Biochemist: This site on bacterial 3-ketoacyl-ACP reductase mixes greasy and aromatic patches with arginines, hydroxyls and exposed backbone. How does a small binder cover the first kind of surface while satisfying the second?

The target is: MSIEGKTALVTGGGRGIGRAVAEWLAREGARVAVAGRTVSELAEVSEAVKGIPVQLDVGDRAAIRAAVPRVLEQLGHVDILVNNAGIAESAPFQETPDEAWDRMFAVNVTGAFALCQALIPPMIARGWGRVVNVVSNAGLTGYAYSSGYCASKHAIIGMSKAIALEIARTPVTINCLCPGWVETRMSDEAVTRIEQKTGRSREEARKALTSMSPQRRMVQPDEVAAMVAMLCSHEARSIHGQAIPIDGGQVMT

The starting 66-residue minibinder is: MRRRFRSAREREEAEEAFFRALSQFLFFFFEAEATDDDGDDGTMERMLRVIDDFLDAFLDFLKRNE

In silico complex, binder last:
């Protein structure tokens, strides 16, 4: 895959999947701007990938309007947009606070839309672009106690499909990745606590937590990052408007 | 009374069902951290408390059914 010399903006790029994406794209020769709210994490990732840190809360439209010109000044242009920033909250549906619902939509939906609105038209004008929305398999199915989160993740997929139809005759693609359970620092700590409390080996404790996946293992952040990079290749130009699960077969559509 | 395990397989099946339920509760913590860069250490503490409470209840259940 040849993304050498391309420029990328990765939201939620300070840790987890976003960090893995930033590192992968940089290894492939892209110049990467990492956006997020936690300055120390952005500084660490941007130093590691020789990229640009961008402090940005994508839940704040005014902040996006202010940040986009600064990103364009520093990168020159944006070839690759990875919308990865997101938040999750759970509650019984009748107890979901208005503020939690509104915040999930502001970050998970509106933030991604606003960045697409700002960055896709210039990609079309330059004759190339890739948008990858990192969503969740919660955008493809339901989970109890997560009605706001699932609604927001379904909304991104619907939004992406509509945009895909509008830009289909251009050299820009937009797609969604829908990971299942991805290994994180929190999942590692959960495994450690189970080891301590039950006396299981680390392998046994990890296996005990993976029953939701038919493959019986956690998705690694690098698996998602590899798919982002593949979708940014020339060879992926006919993958357009798709929502692709990466969950070991948990959700099939 | 059907409170005692009659075989090692019954115990293993109860343990699997318990960990399936626990992993469903933990799903959202893992989703939140995978994409959220807020740096909220309180979420980690809440997750660990959920694990402790579930495991304490389950280990008590196992002892009562030995």
């Amino acid at each position: 895959m040849s993304i050498e010399g391309k420029t990328a903006l990765v939201t939620g790029g300070g840790r987890g999947i976003g960090r893995a994406v930033a590192e992968w794209l940089a290894r492939e020769g892209a110049r990467v701007a990492v956006a997020g709210r936690t300055v120390s994490e952005l500084a660490e990732v941007s130093e590691a990938v020789k990229g640009i840190p961008v402090q940005l809360d994508v839940g704040d439209r005014a902040a996006i309007r202010a940040a986009v010109p600064r990103v364009l000044e520093q990168l020159g242009h944006v070839d690759i947009l990875v919308n990865n920033a997101g938040i999750a909250e759970s509650a019984p549906f009748q107890e979901t606070p208005d503020e939690a619902w509104d915040r999930m939509f502001a970050v998970n939906v509106t933030g991604a839309f606003a960045l697409c609105q700002a960055l896709i038209p210039p990609m079309i004008a330059r004759g190339w672009g890739r948008v990858v929305n990192v969503v969740s398999n919660a955008g493809l199915t339901g989970y109890a106690y997560s009605s706001g989160y699932c609604a927001s993740k379904h909304a991104i997929i619907g939004m992406s499909k509509a945009i895909a139809l509008e830009i289909a005759r251009t050299p820009v693609t937009i797609n969604c990745l829908c990971p299942g359970w991805v290994e994180t620092r929190m999942s590692d700590e959960a495994v450690t606590r189970i080891e301590q409390k039950t006396g299981r080996s680390r392998e046994e404790a990890r296996k005990a937590l993976t029953s939701m996946s038919p493959q019986r293992r956690m998705v690694q952040p690098d698996e998602v990052a590899a798919m982002v990079a593949m979708l940014c290749s020339h060879e992926a130009r006919s993958i357009h408007g798709q929502a692709i699960p990466i969950d070991g077969g948990q959700v099939m559509t | 009374m059907r409170r005692r395990f009659r075989s090692a397989r019954e115990r293993e099946e109860a343990e699997e069902a318990f960990f399936r339920a626990l992993s469903q509760f933990l799903f959202f913590f893992f989703e939140a951290e995978a994409t959220d860069d807020d740096g909220d250490d309180g979420t980690m503490e809440r997750m660990l408390r959920v694990i402790d409470d579930f495991l304490d209840a389950f280990l008590d259940f196992l002892k009562r059914n030995e």

Structural biologist: We can compare swaps in the binder with the current lead, the best design so far. All structures and binding changes here are computed, with no confirmation by measurement.

Biochemist: Round one changes Glu33 to Ala, Leu48 to Gln and Glu66 to Asp. Glu33 hydrogen-bonds to target Thr184 and the Met186 backbone, Leu48 touches target Glu189 and Arg193, and Glu66 has no lasting partner. Is this bad news for binding?

Structural biologist: Neither good nor bad, by prediction, so the starting design stays. Ala33 loses those hydrogen bonds, while Gln48 gains one to target Glu189. The effects may offset each other.

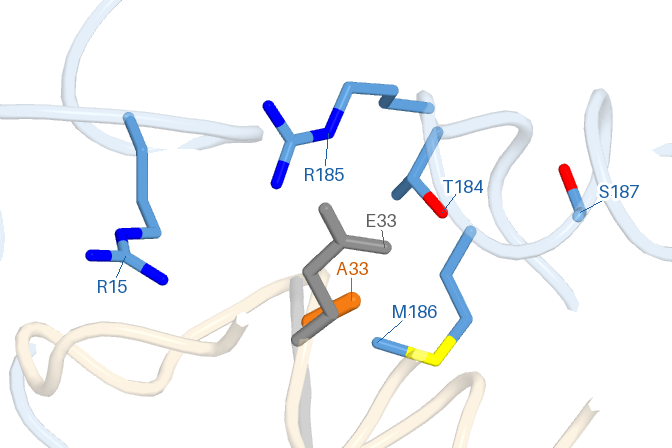
Glu33 to Ala near target Thr184 and Met186, with the old side chain gray, the new one orange and target residues blue. Only one of the repeated predictions is pictured each time, with dashes for its possible hydrogen bonds; a bond that most other predictions lack is treated as absent in the text.

Biochemist: Phe28 rests against target Ser90 and Ser146. What happens with Phe28 to Gly?

Structural biologist: Predicted binding improves, making this the current lead. The backbones of binder Gly28 and Phe25 hydrogen-bond to target Ser90, and binder Gln24 bonds to the target's Ala144 backbone. Removing the ring probably lets the helix settle closer.

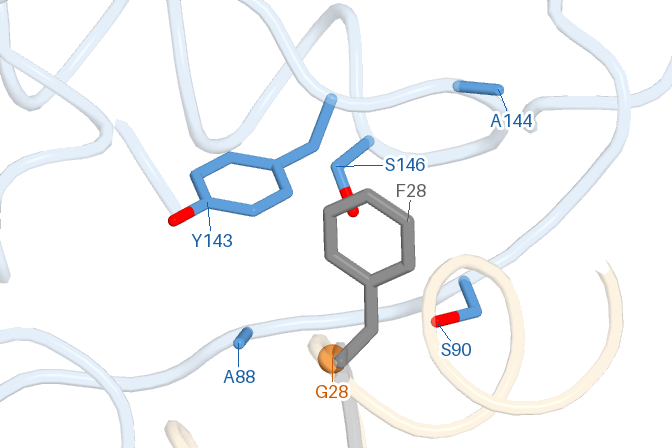
Phe28 to Gly beside target Ser90, Ala144 and Ser146.

Biochemist: Leu48 now touches only target Arg193. Say whether Leu48 to Trp raises binding.

Structural biologist: It doesn't; it lowers predicted binding. Trp48 also reaches target Met186, Glu189 and Ala190, but binder Gln24 and Gly28 lose their new hydrogen bonds. The bulky ring may shift how the binder sits.

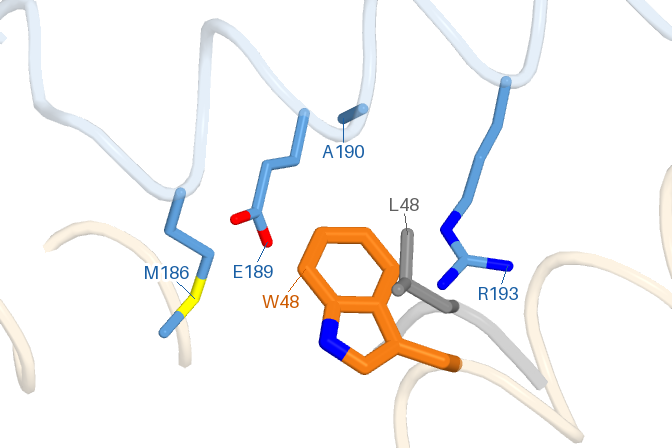
Leu48 to Trp among target Met186, Glu189, Ala190 and Arg193.

Biochemist: Leu22 grazes target Ile194 and Leu209. With Leu22 to Phe, would the complex be more or less stable?

Structural biologist: Less stable, as modelled. Phe22 leans on target Leu209, but binder Phe19 loses target Arg200, and the same two hydrogen bonds disappear. Extra bulk again seems to disturb the fit elsewhere.

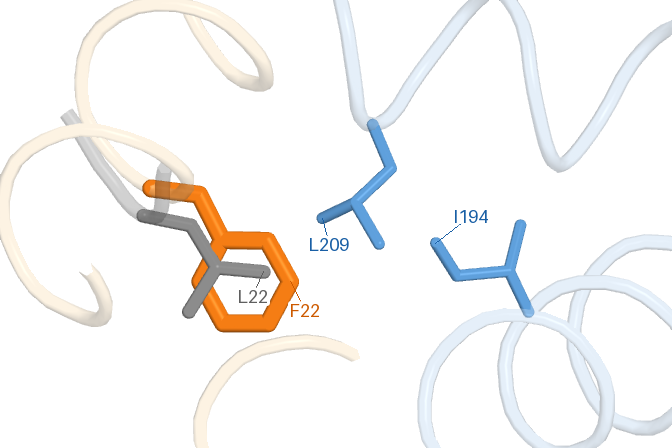
Leu22 to Phe beside target Ile194 and Leu209.

Biochemist: The next round combines Ala21 to Asp, Glu33 to Asp and Leu48 to Asp. Ala21 skims target Tyr145, Glu33 now pairs with target Arg185, and Leu48 touches target Arg193. Is this variant worse than the current lead?

Structural biologist: No, it's predicted to be better, and all three swaps carry forward. Asp21 hydrogen-bonds to target Tyr145. Asp33 forms salt bridges with target Arg15 and Arg185, plus hydrogen bonds to Thr184 and the Arg185 and Met186 backbone. Asp48 pairs with target Arg193, despite the like charge of Glu189 nearby. Each acid finds a plausible partner, but this round cannot divide the credit.

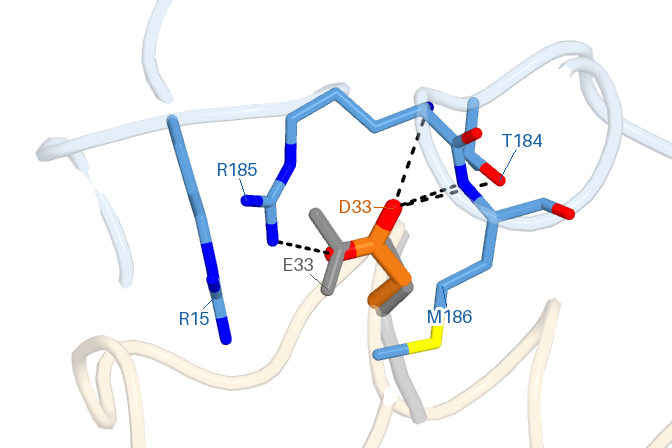
Glu33 to Asp among target Arg15, Thr184, Arg185 and Met186.

Biochemist: Phe25 lies against target Ser90 and Tyr145. Weaker or stronger with Phe25 to Glu?

Structural biologist: Weaker, by prediction. Glu25 still touches target Tyr145 but leaves Ser90, and binder Asp21 loses its hold on that tyrosine. The ring may organize this patch, and a second acid could repel Asp21.

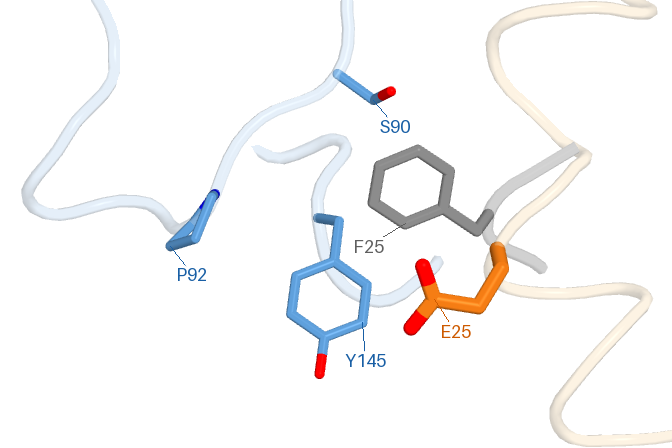
Phe25 to Glu near target Ser90, Pro92 and Tyr145.

Biochemist: Asp21 hydrogen-bonds to target Tyr145. Is Asp21 to Val bad news?

Structural biologist: Yes, for computed binding it is. Val21 makes no lasting contact, and binder Gln24 loses its bond to target Ala144. The likely cost is that valine's side chain cannot accept a hydrogen bond.

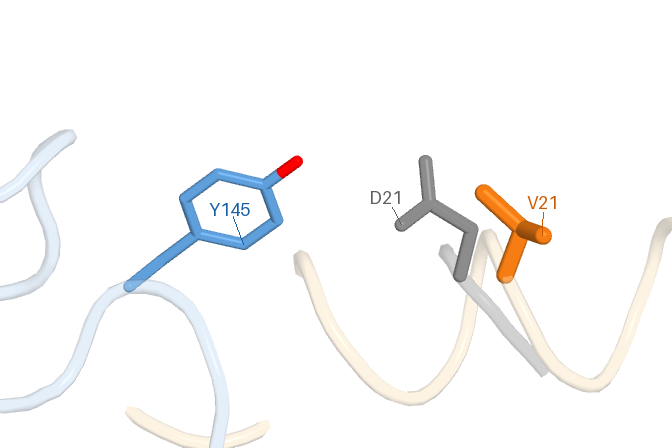
Asp21 to Val beside target Tyr145.

Biochemist: In the binder's loop, Asp36 pairs with target Arg37 and bonds through its backbone to target Arg15 and Gly86. What happens with Asp36 to Ser?

Structural biologist: Binding is expected to stay level, so the current lead stands. Ser36 keeps only the bond to target Arg15, but binder Asp38 picks up a salt bridge with target Arg37, which may compensate.

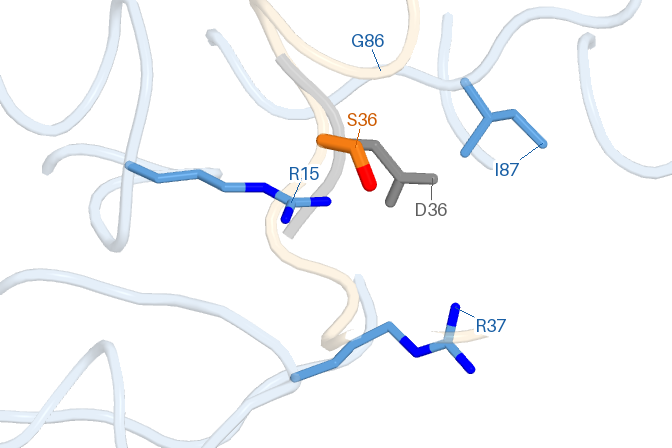
Asp36 to Ser near target Arg15, Arg37 and Gly86.

Biochemist: Phe27 nestles among target Ala138, Tyr143, Tyr149 and Trp181. Say whether Phe27 to Thr raises binding.

Structural biologist: It doesn't; modelled binding falls. Thr27 reaches only target Tyr143, and is probably too small to fill this aromatic pocket.

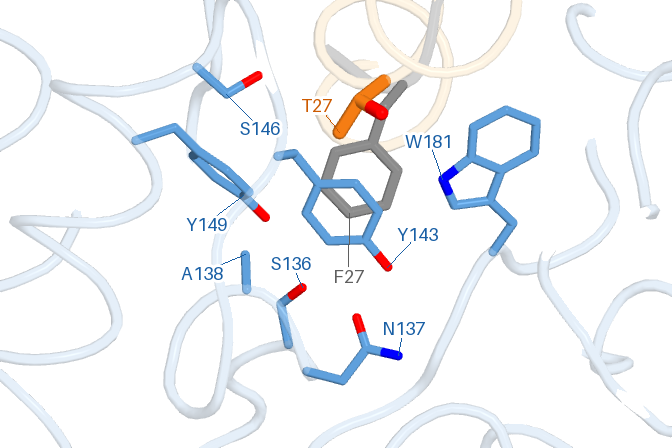
Phe27 to Thr among target Ala138, Tyr143, Tyr149 and Trp181.

Biochemist: Glu31 hydrogen-bonds to target Ser136 and Tyr149. Would Glu31 to His make the complex more or less stable?

Structural biologist: Less stable, the prediction says. His31 bonds to target Tyr149 and the Gly180 backbone, but merely touches Ser136. A carboxylate seems better suited to accepting bonds from both hydroxyls.

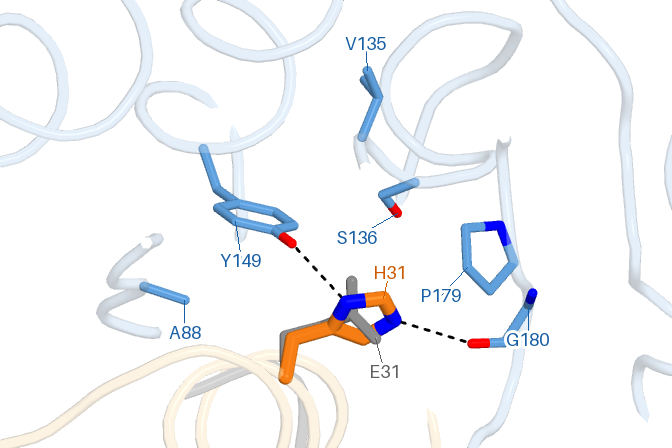
Glu31 to His near target Ser136, Tyr149 and Gly180.

Biochemist: Now Phe30 to Val, Ala32 to Phe and Met47 to Trp. Phe30 contacts target Trp181, Met186, Ser187 and Ala190; Ala32 brushes target Gly86 and Ala88; Met47 covers target Met186, Glu189 and Ala190. Is this variant worse than the current lead?

Structural biologist: Yes, far worse in predicted binding. Val30 loses target Met186 and Ala190, Phe32 makes only glancing contacts, and Trp47 adds no partners. Lost packing at position 30 is a plausible cause, though either new ring could contribute.

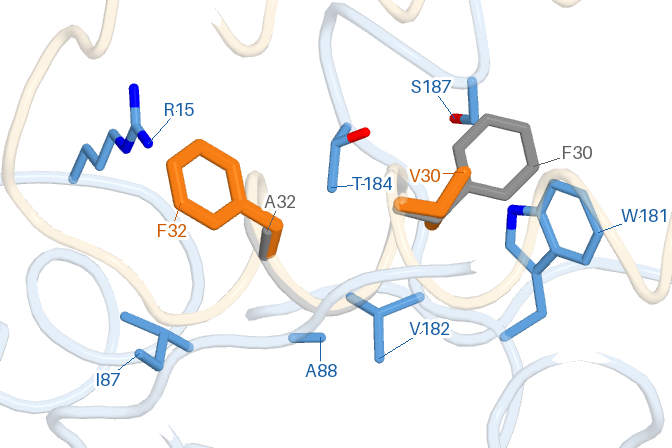
Phe30 to Val and Ala32 to Phe near target Ile87, Ala88, Trp181 and Ser187.

Biochemist: Gly28 bonds through its backbone to target Ser90. Weaker or stronger with Gly28 to Val?

Structural biologist: Weaker, as computed. Val28 presses against target Ala88, Glu89 and Ser90, while binder positions 25 and 28 both lose their bonds to that serine. Together with the phenylalanine result, this suggests little room for a side chain.

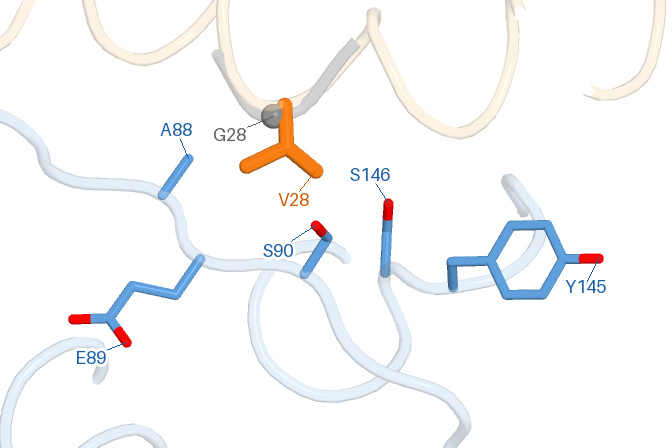
Gly28 to Val beside target Ala88, Glu89 and Ser90.

Biochemist: Take Gln24 to Met, Leu26 to Val and Leu55 to Tyr. Gln24 bonds to the target's Ala144 backbone, Leu26 grazes target Ala190 and Leu209, and Leu55 meets target Ile194, Lys197 and Thr198. Is that bad news?

Structural biologist: Yes, predicted binding drops. Met24 adds contact with target Tyr143 but loses the hydrogen bond, Val26 just brushes target Leu209, and binder Tyr55 and Phe19 both miss target Ile194. Any of these losses could matter, since no swap is isolated.

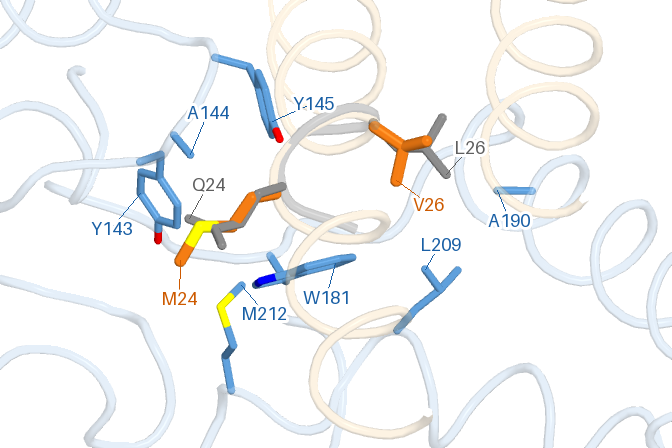
Gln24 to Met and Leu26 to Val near target Tyr143, Ala144, Leu209 and Met212.

Biochemist: Back to Phe25, against target Ser90 and Tyr145. What happens with Phe25 to Ile?

Structural biologist: Binding is expected to deteriorate. Ile25 keeps target Tyr145 and the backbone bond to Ser90, but no longer packs against the serine, and binder Asp21 again loses the tyrosine. Since both an acid and a branched hydrophobe fall short, the ring's shape probably matters.

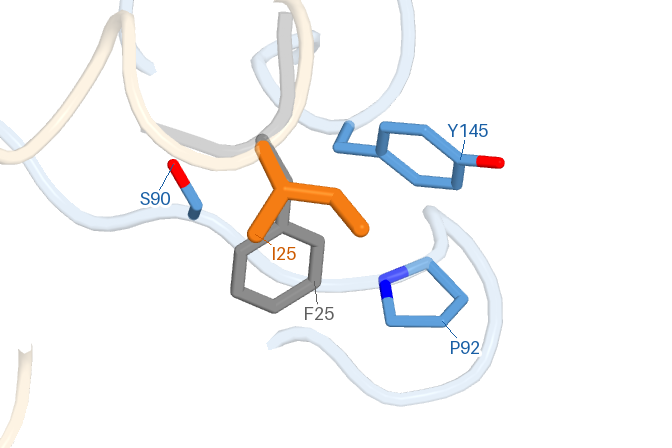
Phe25 to Ile near target Ser90, Pro92 and Tyr145.

Biochemist: Asp33 ties together target Arg15, Thr184, Arg185 and Met186. Say whether Asp33 to Leu raises binding.

Structural biologist: It doesn't; predicted binding falls sharply. Leu33 touches only target Met186, with all the salt bridges and hydrogen bonds at this position gone. Alanine appears tolerable in place of glutamate in round one, so the cost may reflect both losing aspartate's richer network and pushing greasy bulk into a polar pocket.

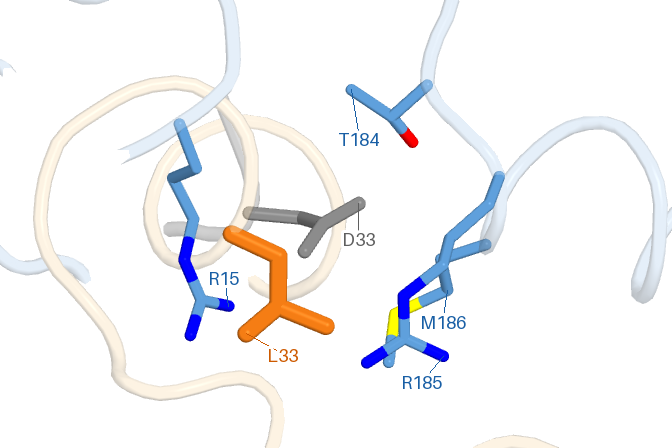
Asp33 to Leu among target Arg15, Thr184, Arg185 and Met186.

Biochemist: Phe54, in the binder's second helix, has no consistent target contact. Would Phe54 to Arg make the complex more or less stable?

Structural biologist: More stable, by prediction, and it becomes the current lead. Arg54 only just reaches target Tyr145, while binder Leu55 loses target Thr198. The contacts don't explain the gain.

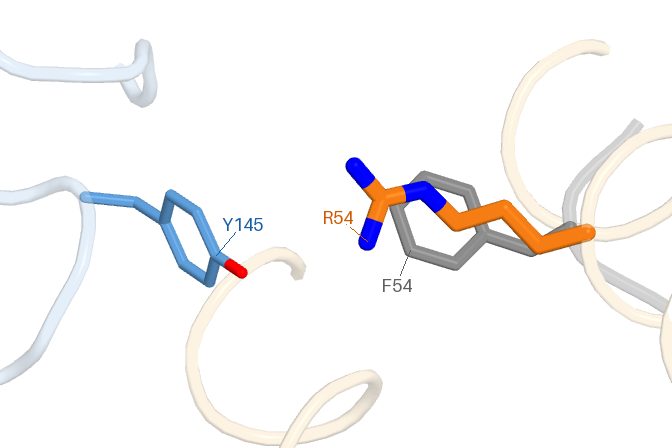
Phe54 to Arg with target Tyr145.

Biochemist: Glu31 still bonds to target Ser136 and Tyr149. Is the Glu31 to Ile variant worse than the current lead?

Structural biologist: Yes, worse as modelled. Ile31 rests against target Ala88 and Tyr149 without either hydrogen bond. As with histidine, this suggests that the hydroxyl pair prefers a carboxylate.

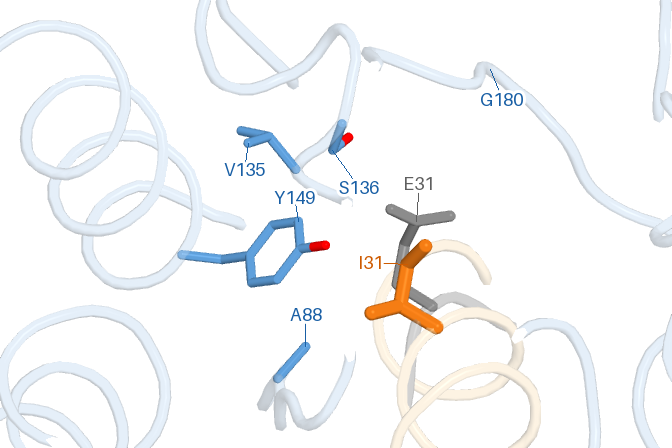
Glu31 to Ile near target Ala88, Ser136 and Tyr149.

Biochemist: Which design comes out best overall?

Structural biologist: The one carrying Ala21 to Asp, Phe28 to Gly, Glu33 to Asp, Leu48 to Asp and Phe54 to Arg. It is predicted to bind far better than the start, with a confidently modelled interface.

Its sequence is: MRRRFRSAREREEAEEAFFRDLSQFLFGFFEADATDDDGDDGTMERMDRVIDDRLDAFLDFLKRNE

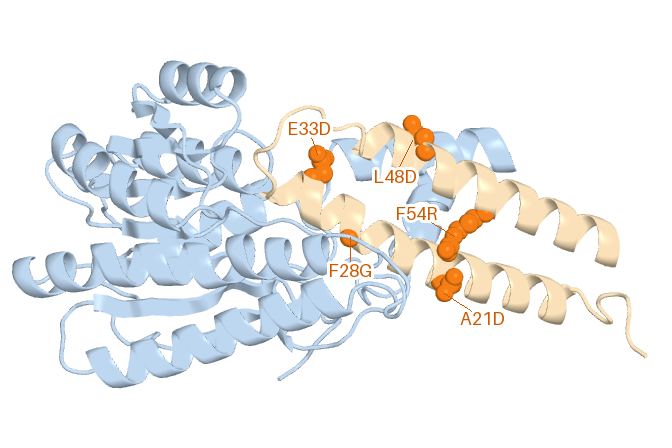
The whole final complex, with the target pale blue, the binder pale orange and side chains that differ from the start as orange spheres.

Biochemist: So what does this target want from a binder?

Structural biologist: The predictions favor well-placed acids on the binder: Asp33 by target Arg15 and Arg185, Glu31 at target Ser136 and Tyr149, and Asp21 at target Tyr145. Asp48 opposite target Arg193 fits that pattern, though its own contribution is uncertain, and the binder's Asp36 seems replaceable by serine. They also favor aromatic rings at binder positions 25, 27 and probably 30, glycine at 28 for a close approach, and arginine at 54 for unclear reasons. They argue against greasy side chains at binder positions 21, 31 and 33, and against added bulk at 22, 28 or 48, where extra local contact comes with lost hydrogen bonds along the first helix.